# Point mutations in a minibinder against bacterial hypoxanthine phosphoribosyltransferase

The target was a bacterial hypoxanthine phosphoribosyltransferase.

Target sequence: MYKGIMQGIQNTVFINQKKFKVLIKESEIQQLVSNIAERINEDYIGKHPLFLIVLKGSMFFASDLLRKIELECEIDTVSAKSYGNYMKSTGEVNLMISKLDVTGKDIIIIEDIVDTGYTLNKLIDKLKFLNPASIEVATLLSKPSMRKINIDLKYIGLEIPPFFVIGYGLDFAELGRNLPAIYSHEEE

Starting minibinder sequence: MTVREIVEELRLALRRTRFRVELADEGRSGDGIYATLRFFAGDELVKEVTVYSSGKLVAEDLQRPDRPLSPAEEWIFDIYFRILQMYFARLR

A model of the two together, with the target as the first chain:
Amino acid sequence: MYKGIMQGIQNTVFINQKKFKVLIKESEIQQLVSNIAERINEDYIGKHPLFLIVLKGSMFFASDLLRKIELECEIDTVSAKSYGNYMKSTGEVNLMISKLDVTGKDIIIIEDIVDTGYTLNKLIDKLKFLNPASIEVATLLSKPSMRKINIDLKYIGLEIPPFFVIGYGLDFAELGRNLPAIYSHEEE
Amino acid sequence: MTVREIVEELRLALRRTRFRVELADEGRSGDGIYATLRFFAGDELVKEVTVYSSGKLVAEDLQRPDRPLSPAEEWIFDIYFRILQMYFARLR
Repeated sequence: MYKGIMQGIQNTVFINQKKFKVLIKESEIQQLVSNIAERINEDYIGKHPLFLIVLKGSMFFASDLLRKIELECEIDTVSAKSYGNYMKSTGEVNLMISKLDVTGKDIIIIEDIVDTGYTLNKLIDKLKFLNPASIEVATLLSKPSMRKINIDLKYIGLEIPPFFVIGYGLDFAELGRNLPAIYSHEEE
Repeated sequence: MTVREIVEELRLALRRTRFRVELADEGRSGDGIYATLRFFAGDELVKEVTVYSSGKLVAEDLQRPDRPLSPAEEWIFDIYFRILQMYFARLR
């Protein structure tokens, strides 16, 4: 019931002198995760998906999500640094991707948040060269107003405005990832 | 950012849900700049919210007793109300 007055200061943290207020509480995150798990469990009945975890940001989301998966599945990881380190180590990224055992498999990429979609699209393009049976994306958060390319996101926990967020794996300069809730930067 | 731009960001964030939002009123009061937003599930008005730049938010649940929102749908509004409060706190 939303009747009443809601005012004032929410739970607040400071990272590098920037103020952050709670946006999505820990209990609300778990509800988003459960909803995604239910859809995947239903959609992949009789299949053996390979979950590909994009580290480091999706570490907590993936852990909570996968423990709610009721299917036989495989788990592997890829580092966002390797392919999000942008333009440079194409050979290193190709080598890491080629070591993944994905041929003929139904892949579900686990992401924490999709903004522009560029980094995720690069990963998808590289995976396609290894001939998987399918590729789908599960992301906890999506910022649709920041999207720069057309990308298919099948499992989305929540679409949010383009707030800068930290916590539950998301960071500001590597800090804040271990916060149990998701916080939004408050304007200075 | 204007009230109307805030409503547009919220419309975009709701695009994959069955909810839509309409701006019903806006103005100034003793509690600052305000807007009244109406949330619909399909054709049915389910929530009406007035949010103020002071941080005050007053929500009314307008769901029909025989057609309630699911629990999975109901709790999402707490998040969207915090979004509104964050946006309105920045208005002067």

Every effect reported here rests on a computational assessment of a predicted interface, so neither the structures nor the outcomes were measured.

## 1. Arg15Gly

The mutation Arg15Gly, in the binder's first helix, left predicted affinity about level with that of the starting design. The arginine had formed a salt bridge with target Glu159 while lying near the like charge of target Arg147, whereas glycine made no consistent contact. Losing an attraction and a repulsion together may have cancelled out. The starting design remained the running best.

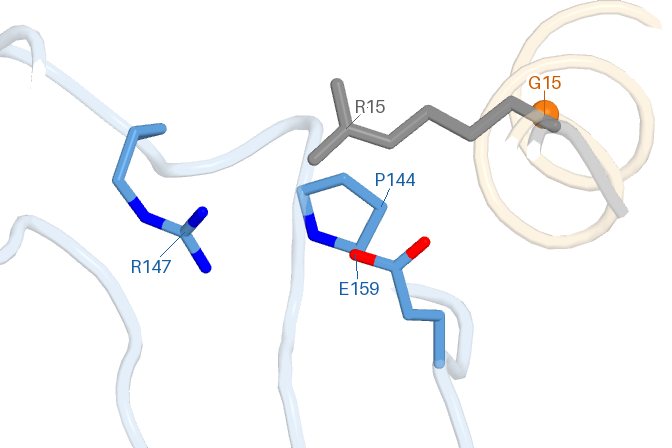
Arg15Gly, with the old side chain in gray, the new residue in orange and target Pro144, Arg147 and Glu159 in blue. Each close-up shows one of several predicted models, with close polar atoms joined by dashes; some don't hold up in repeat predictions, and the text doesn't count them.

## 2. Ala13Ser

With Ala13Ser, also in the first helix, predicted affinity was higher, and this candidate became the running best. Alanine and serine both rested against target Ile160. Serine adds a hydroxyl group with little extra bulk, but no new hydrogen bond to the target appeared, so the contacts did not explain the gain.

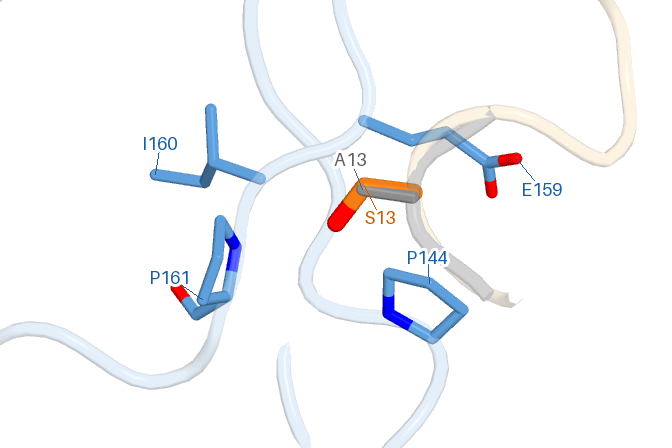
Ala13Ser beside target Pro144, Glu159, Ile160 and Pro161.

## 3. Ile79Arg

Ile79Arg, in the binder's second helix, made the modelled interaction far weaker and was discarded. Isoleucine had fitted against target Ile24, Glu28 and Leu158, while the arginine variant could not be placed reliably on the target. A long, charged side chain was probably a poor match for this largely hydrophobic site, even with a glutamate nearby.

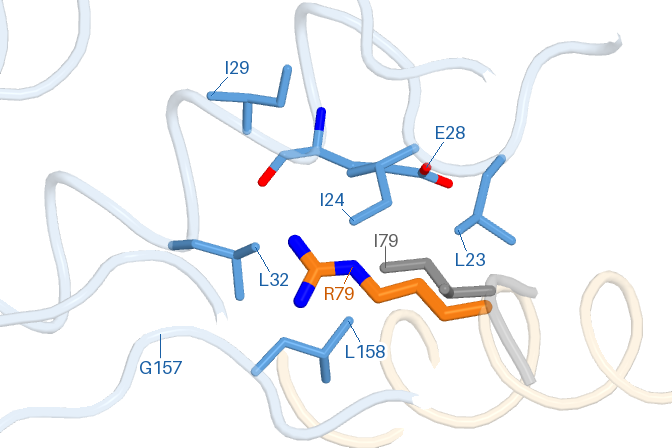
Ile79Arg laid onto the earlier design's pose, among target residues including Ile24, Glu28, Leu32 and Leu158.

## 4. Arg16Lys

In the loop after the first helix, Arg16Lys produced no appreciable change in predicted affinity and was not kept. Arginine had touched target Ile156 and formed a salt bridge with target Glu159. Lysine preserved the positive charge but retained only the Ile156 contact, which suggested that this salt bridge contributed little.

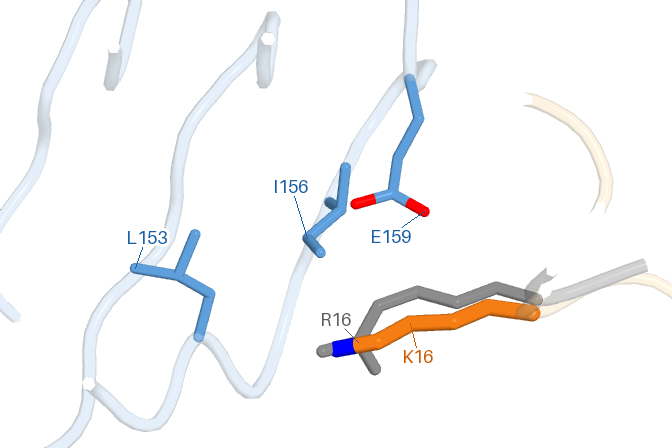
Arg16Lys with target Leu153, Ile156 and Glu159.

## 5. Arg16Trp

At the same loop position, Arg16Trp came out behind the running best in the prediction and was dropped. Tryptophan lay along target Gly157, Leu158 and Glu159, giving up the Ile156 contact and the salt bridge. Binder Arg15 also lost its salt bridge to target Glu159, while binder Tyr80 gained a hydrogen bond to that residue's backbone. Each salt bridge had been dispensable alone, so the cost may have come from losing both, from leaving Ile156 or from accommodating the bulky ring.

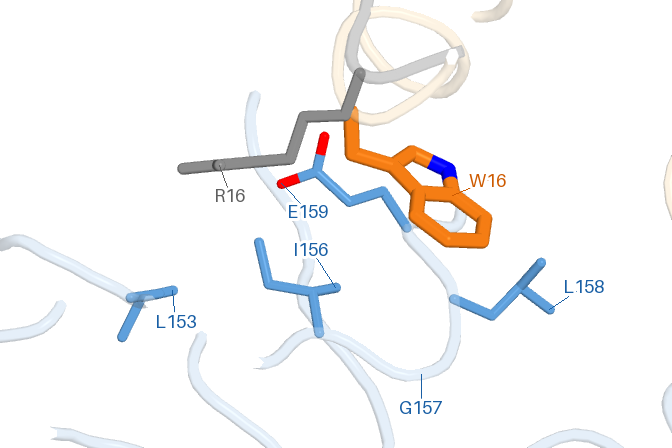
Arg16Trp near target Ile156, Gly157, Leu158 and Glu159.

## 6. Arg90Lys

The candidate carrying Arg90Lys, near the end of the second helix, was about even with the running best in the prediction and did not replace it. Arginine had contacted target Phe163 and Glu187 and hydrogen-bonded to the backbone of target His185. Lysine only grazed Phe163 and Glu187, and the hydrogen bond disappeared at no evident cost.

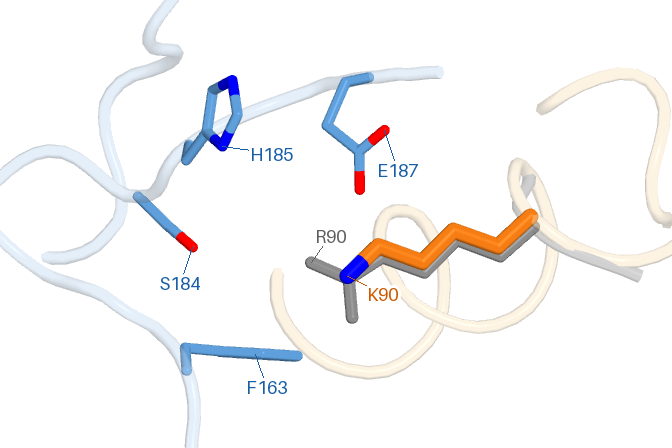
Arg90Lys alongside target Phe163, Ser184, His185 and Glu187.

## 7. Arg90Ser

Arg90Ser also left the modelled interaction essentially unchanged, and arginine was retained. The short, neutral serine kept none of the arginine's contacts with target Phe163, His185 or Glu187 in any lasting form. Together with the lysine result, this implied that neither length nor positive charge mattered much here.

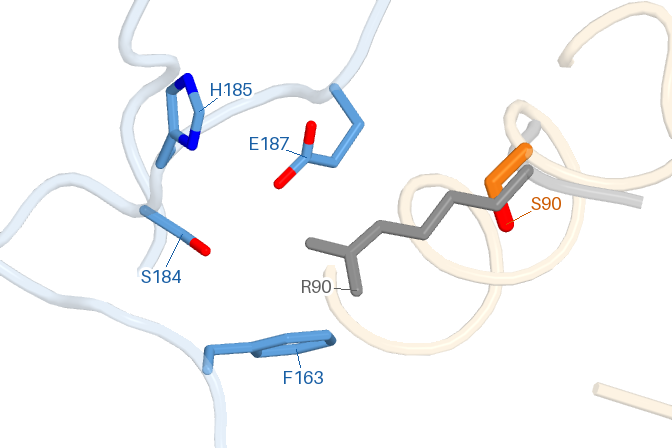
Arg90Ser with target Phe163, Ser184, His185 and Glu187.

## 8. Trp75Ala

Trp75Ala, in the second helix, strengthened the modelled interaction and joined Ala13Ser in the running best. Tryptophan had covered target Glu28, Gln31 and Leu32. Alanine still met Glu28 and Gln31, and binder Ile76 now reached Leu32. Binder Tyr80 gained a hydrogen bond to the backbone of target Glu159, while binder Arg15 and Arg90 lost packing against target Glu159 and Phe163, respectively.

Removing the large ring may have let the binder helix settle more favorably against the target helix. The Tyr80 hydrogen bond was no guarantee of improvement, since it had also appeared with Arg16Trp.

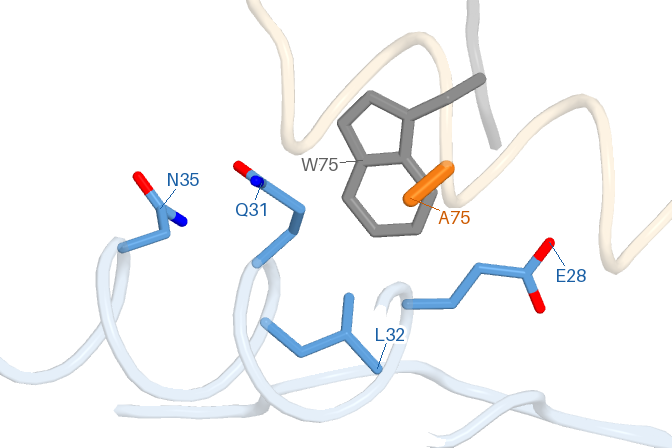
Trp75Ala facing target Glu28, Gln31, Leu32 and Asn35.

## 9. Ile83Trp

After Ile83Trp, further along the second helix, predicted affinity was far lower, and the running best stood. Isoleucine had sat among target Leu23, Pro161 and Phe163, and tryptophan lost the Leu23 contact. Binder Ile79 touched Leu23 instead, and binder Ala75 parted from target Gln31. These shifts suggested that the rigid ring was too large for the hydrophobic site and displaced the helix.

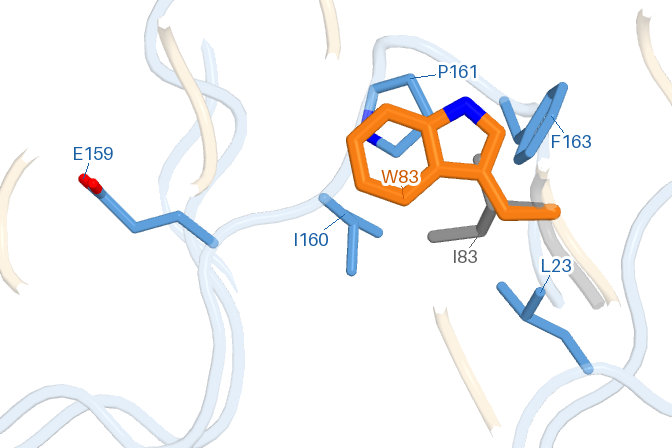
Ile83Trp among target Leu23, Ile160, Pro161 and Phe163.

## 10. Ile83Met

Ile83Met roughly matched the running best in predicted affinity and was not carried forward. Methionine preserved the contacts with target Leu23, Pro161 and Phe163 and added Ile160. Binder Glu9 gained contact with target Pro161 and Pro162, as did binder Arg15 with target Glu159, but the additions brought no net benefit. Binder Ala75 again lost target Gln31, making that loss an unlikely cause of the tryptophan result. A flexible hydrophobic chain apparently fitted where the ring had not.

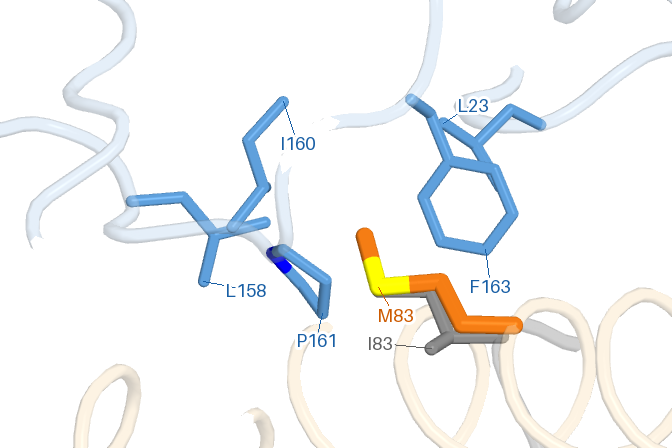
Ile83Met among target Leu23, Leu158, Ile160, Pro161 and Phe163.

## 11. Glu9Tyr

Glu9Tyr, in the first helix, weakened the modelled interaction, so glutamate stayed. Its hydrogen bond to target Ser145 gave way to tyrosine packing against target Ser145 and Pro162. A carboxylate is a good hydrogen-bond acceptor, and the aromatic contact probably failed to make up for that polar interaction.

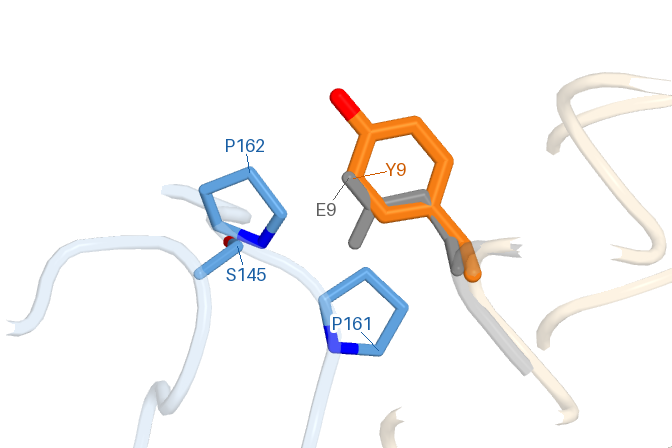
Glu9Tyr next to target Ser145, Pro161 and Pro162.

## 12. Ser13His

With Ser13His, in the first helix, predicted affinity hardly moved, and serine was kept. In the running best, serine only brushed target Pro144, Glu159, Ile160 and Pro161. Histidine lay firmly against all of them and hydrogen-bonded to the Ile160 backbone. However, packing was lost between binder Arg16 and target Glu159 and between binder Met86 and target Ser184, which may have offset the local gain.

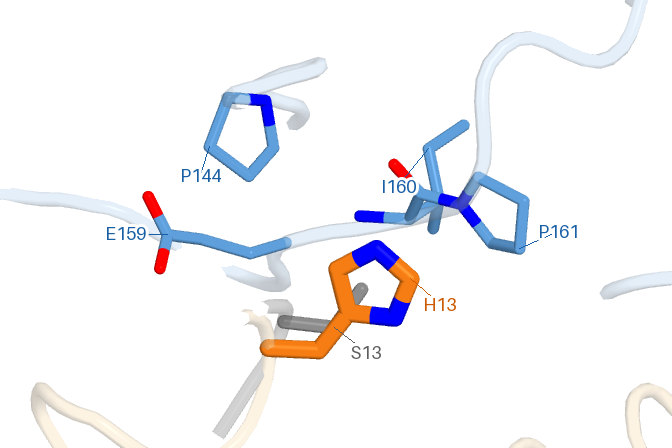
Ser13His beside target Pro144, Glu159, Ile160 and Pro161.

## 13. Tyr80Trp

The second-helix mutation Tyr80Trp came out neither ahead nor behind in the prediction and was not adopted. Tyrosine had leaned on target Leu158 and hydrogen-bonded to the backbone of target Glu159. Tryptophan exchanged both interactions for contact with target Pro161. Aromatic rings often pair well with proline, so the trade may have been an even one.

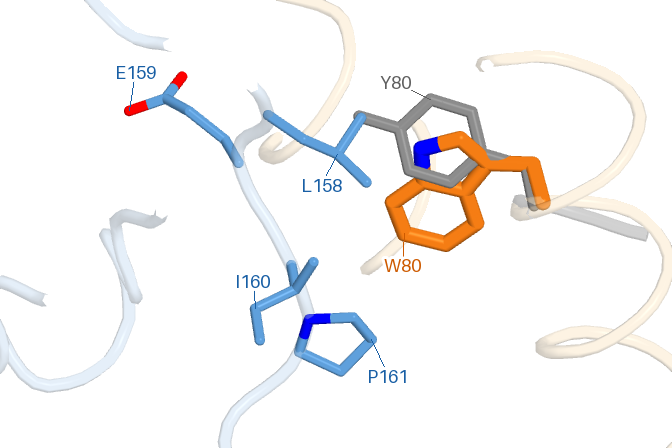
Tyr80Trp along target Leu158, Glu159, Ile160 and Pro161.

## 14. Pro71His

Near the start of the second helix, Pro71His made no real difference to the modelled interaction, and the running best was unchanged. Proline and histidine each made only glancing contact with target Gln31, as might be expected of a tolerant position at the rim of the interface.

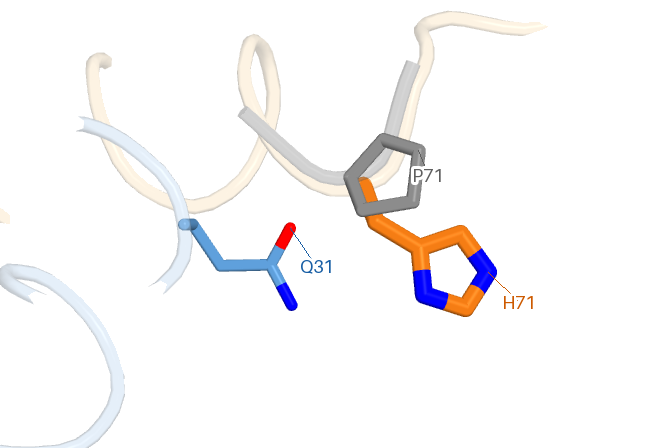
Pro71His near target Gln31.

## 15. Ile76Met

Ile76Met, in the second helix, came out ahead in the prediction and was added to the running best. Isoleucine had contacted target Leu32 and Leu158, whereas methionine contacted only Leu158, so the contacts alone did not account for the improvement. Methionine is unbranched and generally suits helices better than isoleucine, which may have allowed an easier fit against this hydrophobic surface.

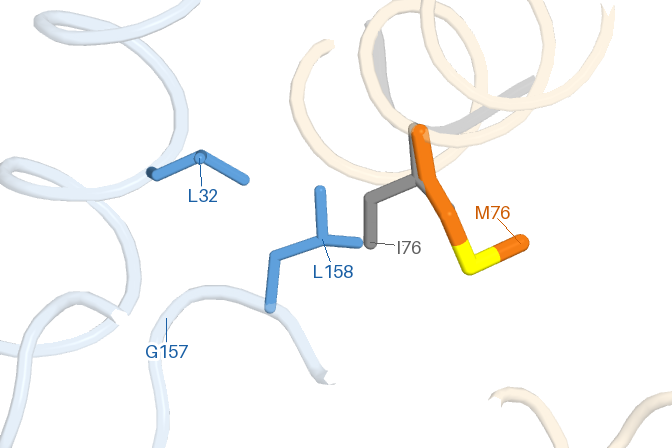
Ile76Met with target Leu32, Gly157 and Leu158.

## 16. Ala72Ser

Ala72Ser, one helical turn earlier, left predicted affinity about where it was and was not retained. Alanine had touched target Asn35, and serine reached target Gln31 as well. Its hydroxyl formed no hydrogen bond with either amide, which may explain why the extra contact added little.

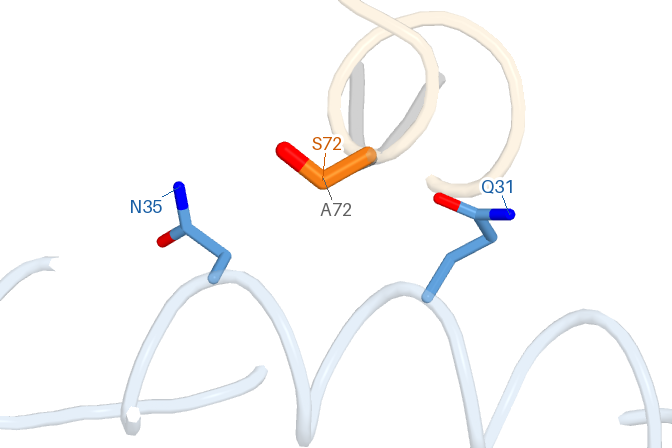
Ala72Ser facing target Gln31 and Asn35.

## 17. Arg82Asp

The charge reversal Arg82Asp, in the middle of the second helix, fell far behind in the prediction and was rejected. Arginine had formed a salt bridge with target Glu28, hydrogen-bonded to the backbone of target Leu23 and lain against target Lys25 despite their like charges. Aspartate held no stable contact, probably because it was too short, could not donate the hydrogen bond and carried the same charge as Glu28.

The disruption spread along the interface. Binder Met86 lost target Lys21 and Leu23, and binder Arg16 lost a hydrogen bond to the backbone of target Leu153.

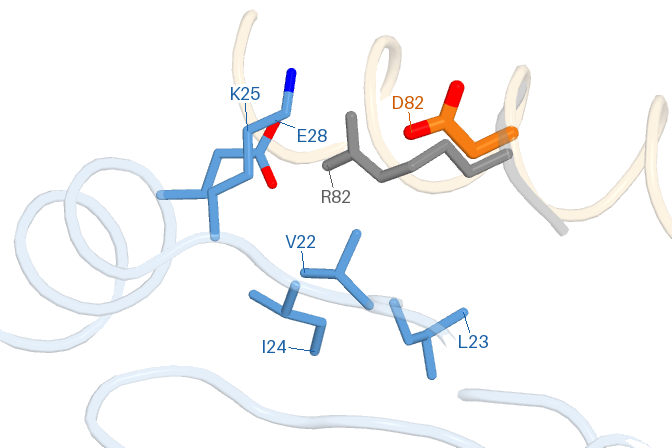
Arg82Asp with target Val22, Leu23, Ile24, Lys25 and Glu28.

## 18. Met86Arg

Met86Arg, late in the second helix, gave a modelled interaction of similar strength, and methionine stayed. Methionine had contacted target Lys21, Leu23, Phe163 and Ser184. Arginine kept the Lys21 contact and formed hydrogen bonds to Ser184 and the backbone of target Val22. These polar interactions appeared to compensate for the lost hydrophobic packing.

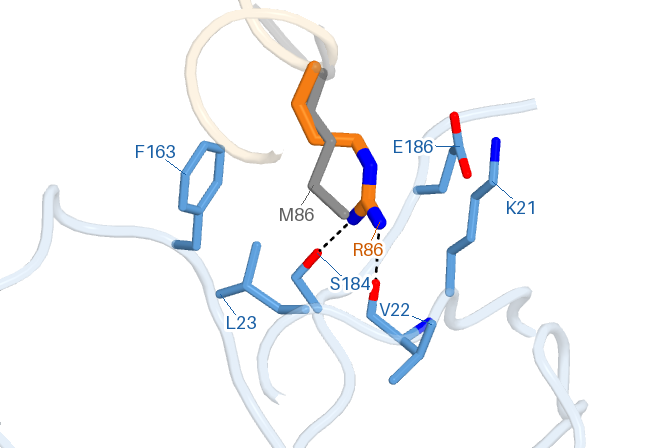
Met86Arg among target Lys21, Val22, Leu23, Phe163 and Ser184.

## Final design

The best design overall was candidate 15, which combined Ala13Ser, Trp75Ala and Ile76Met. Its predicted affinity was far higher than that of the starting design, and its interface was modelled with confidence.

Final sequence: MTVREIVEELRLSLRRTRFRVELADEGRSGDGIYATLRFFAGDELVKEVTVYSSGKLVAEDLQRPDRPLSPAEEAMFDIYFRILQMYFARLR

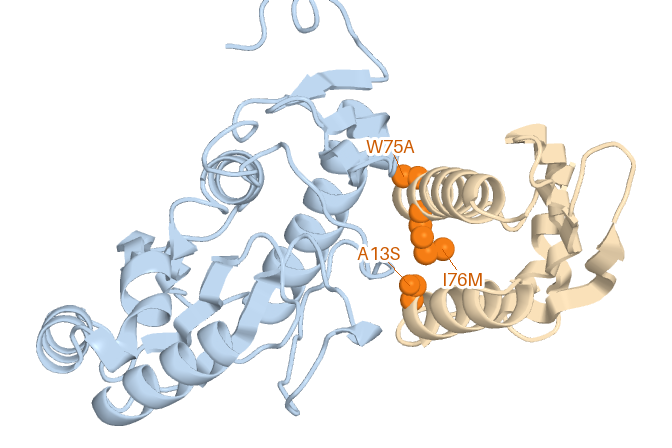
The whole final complex, with the target in pale blue, the binder in pale orange and the side chains that differ from the start as orange spheres.

## What the predictions favored

The predictions favored an interface carried by the binder's second helix, especially positions 79, 82 and 83. Position 79 suited a hydrophobic isoleucine against target Ile24 and Leu158. Position 82 suited an arginine able to reach both target Glu28 and the Leu23 backbone. Position 83 accepted a medium-sized hydrophobic residue, isoleucine or methionine, among target Leu23, Pro161 and Phe163.

Around this core, predicted affinity was higher with a small alanine at binder position 75, a flexible methionine at 76 and serine at 13, where histidine did about as well. A hydrogen-bonding glutamate was preferred at 9, and arginine or lysine at 16. Binder positions 15, 71, 72, 80, 86 and 90 tolerated the substitutions tried, and additional contacts did not by themselves signal a stronger modelled interaction.

The predictions argued most strongly against arginine at binder position 79, aspartate at 82 and tryptophan at 83. They also disfavored the large aromatic residues examined at 9, 16 and 75.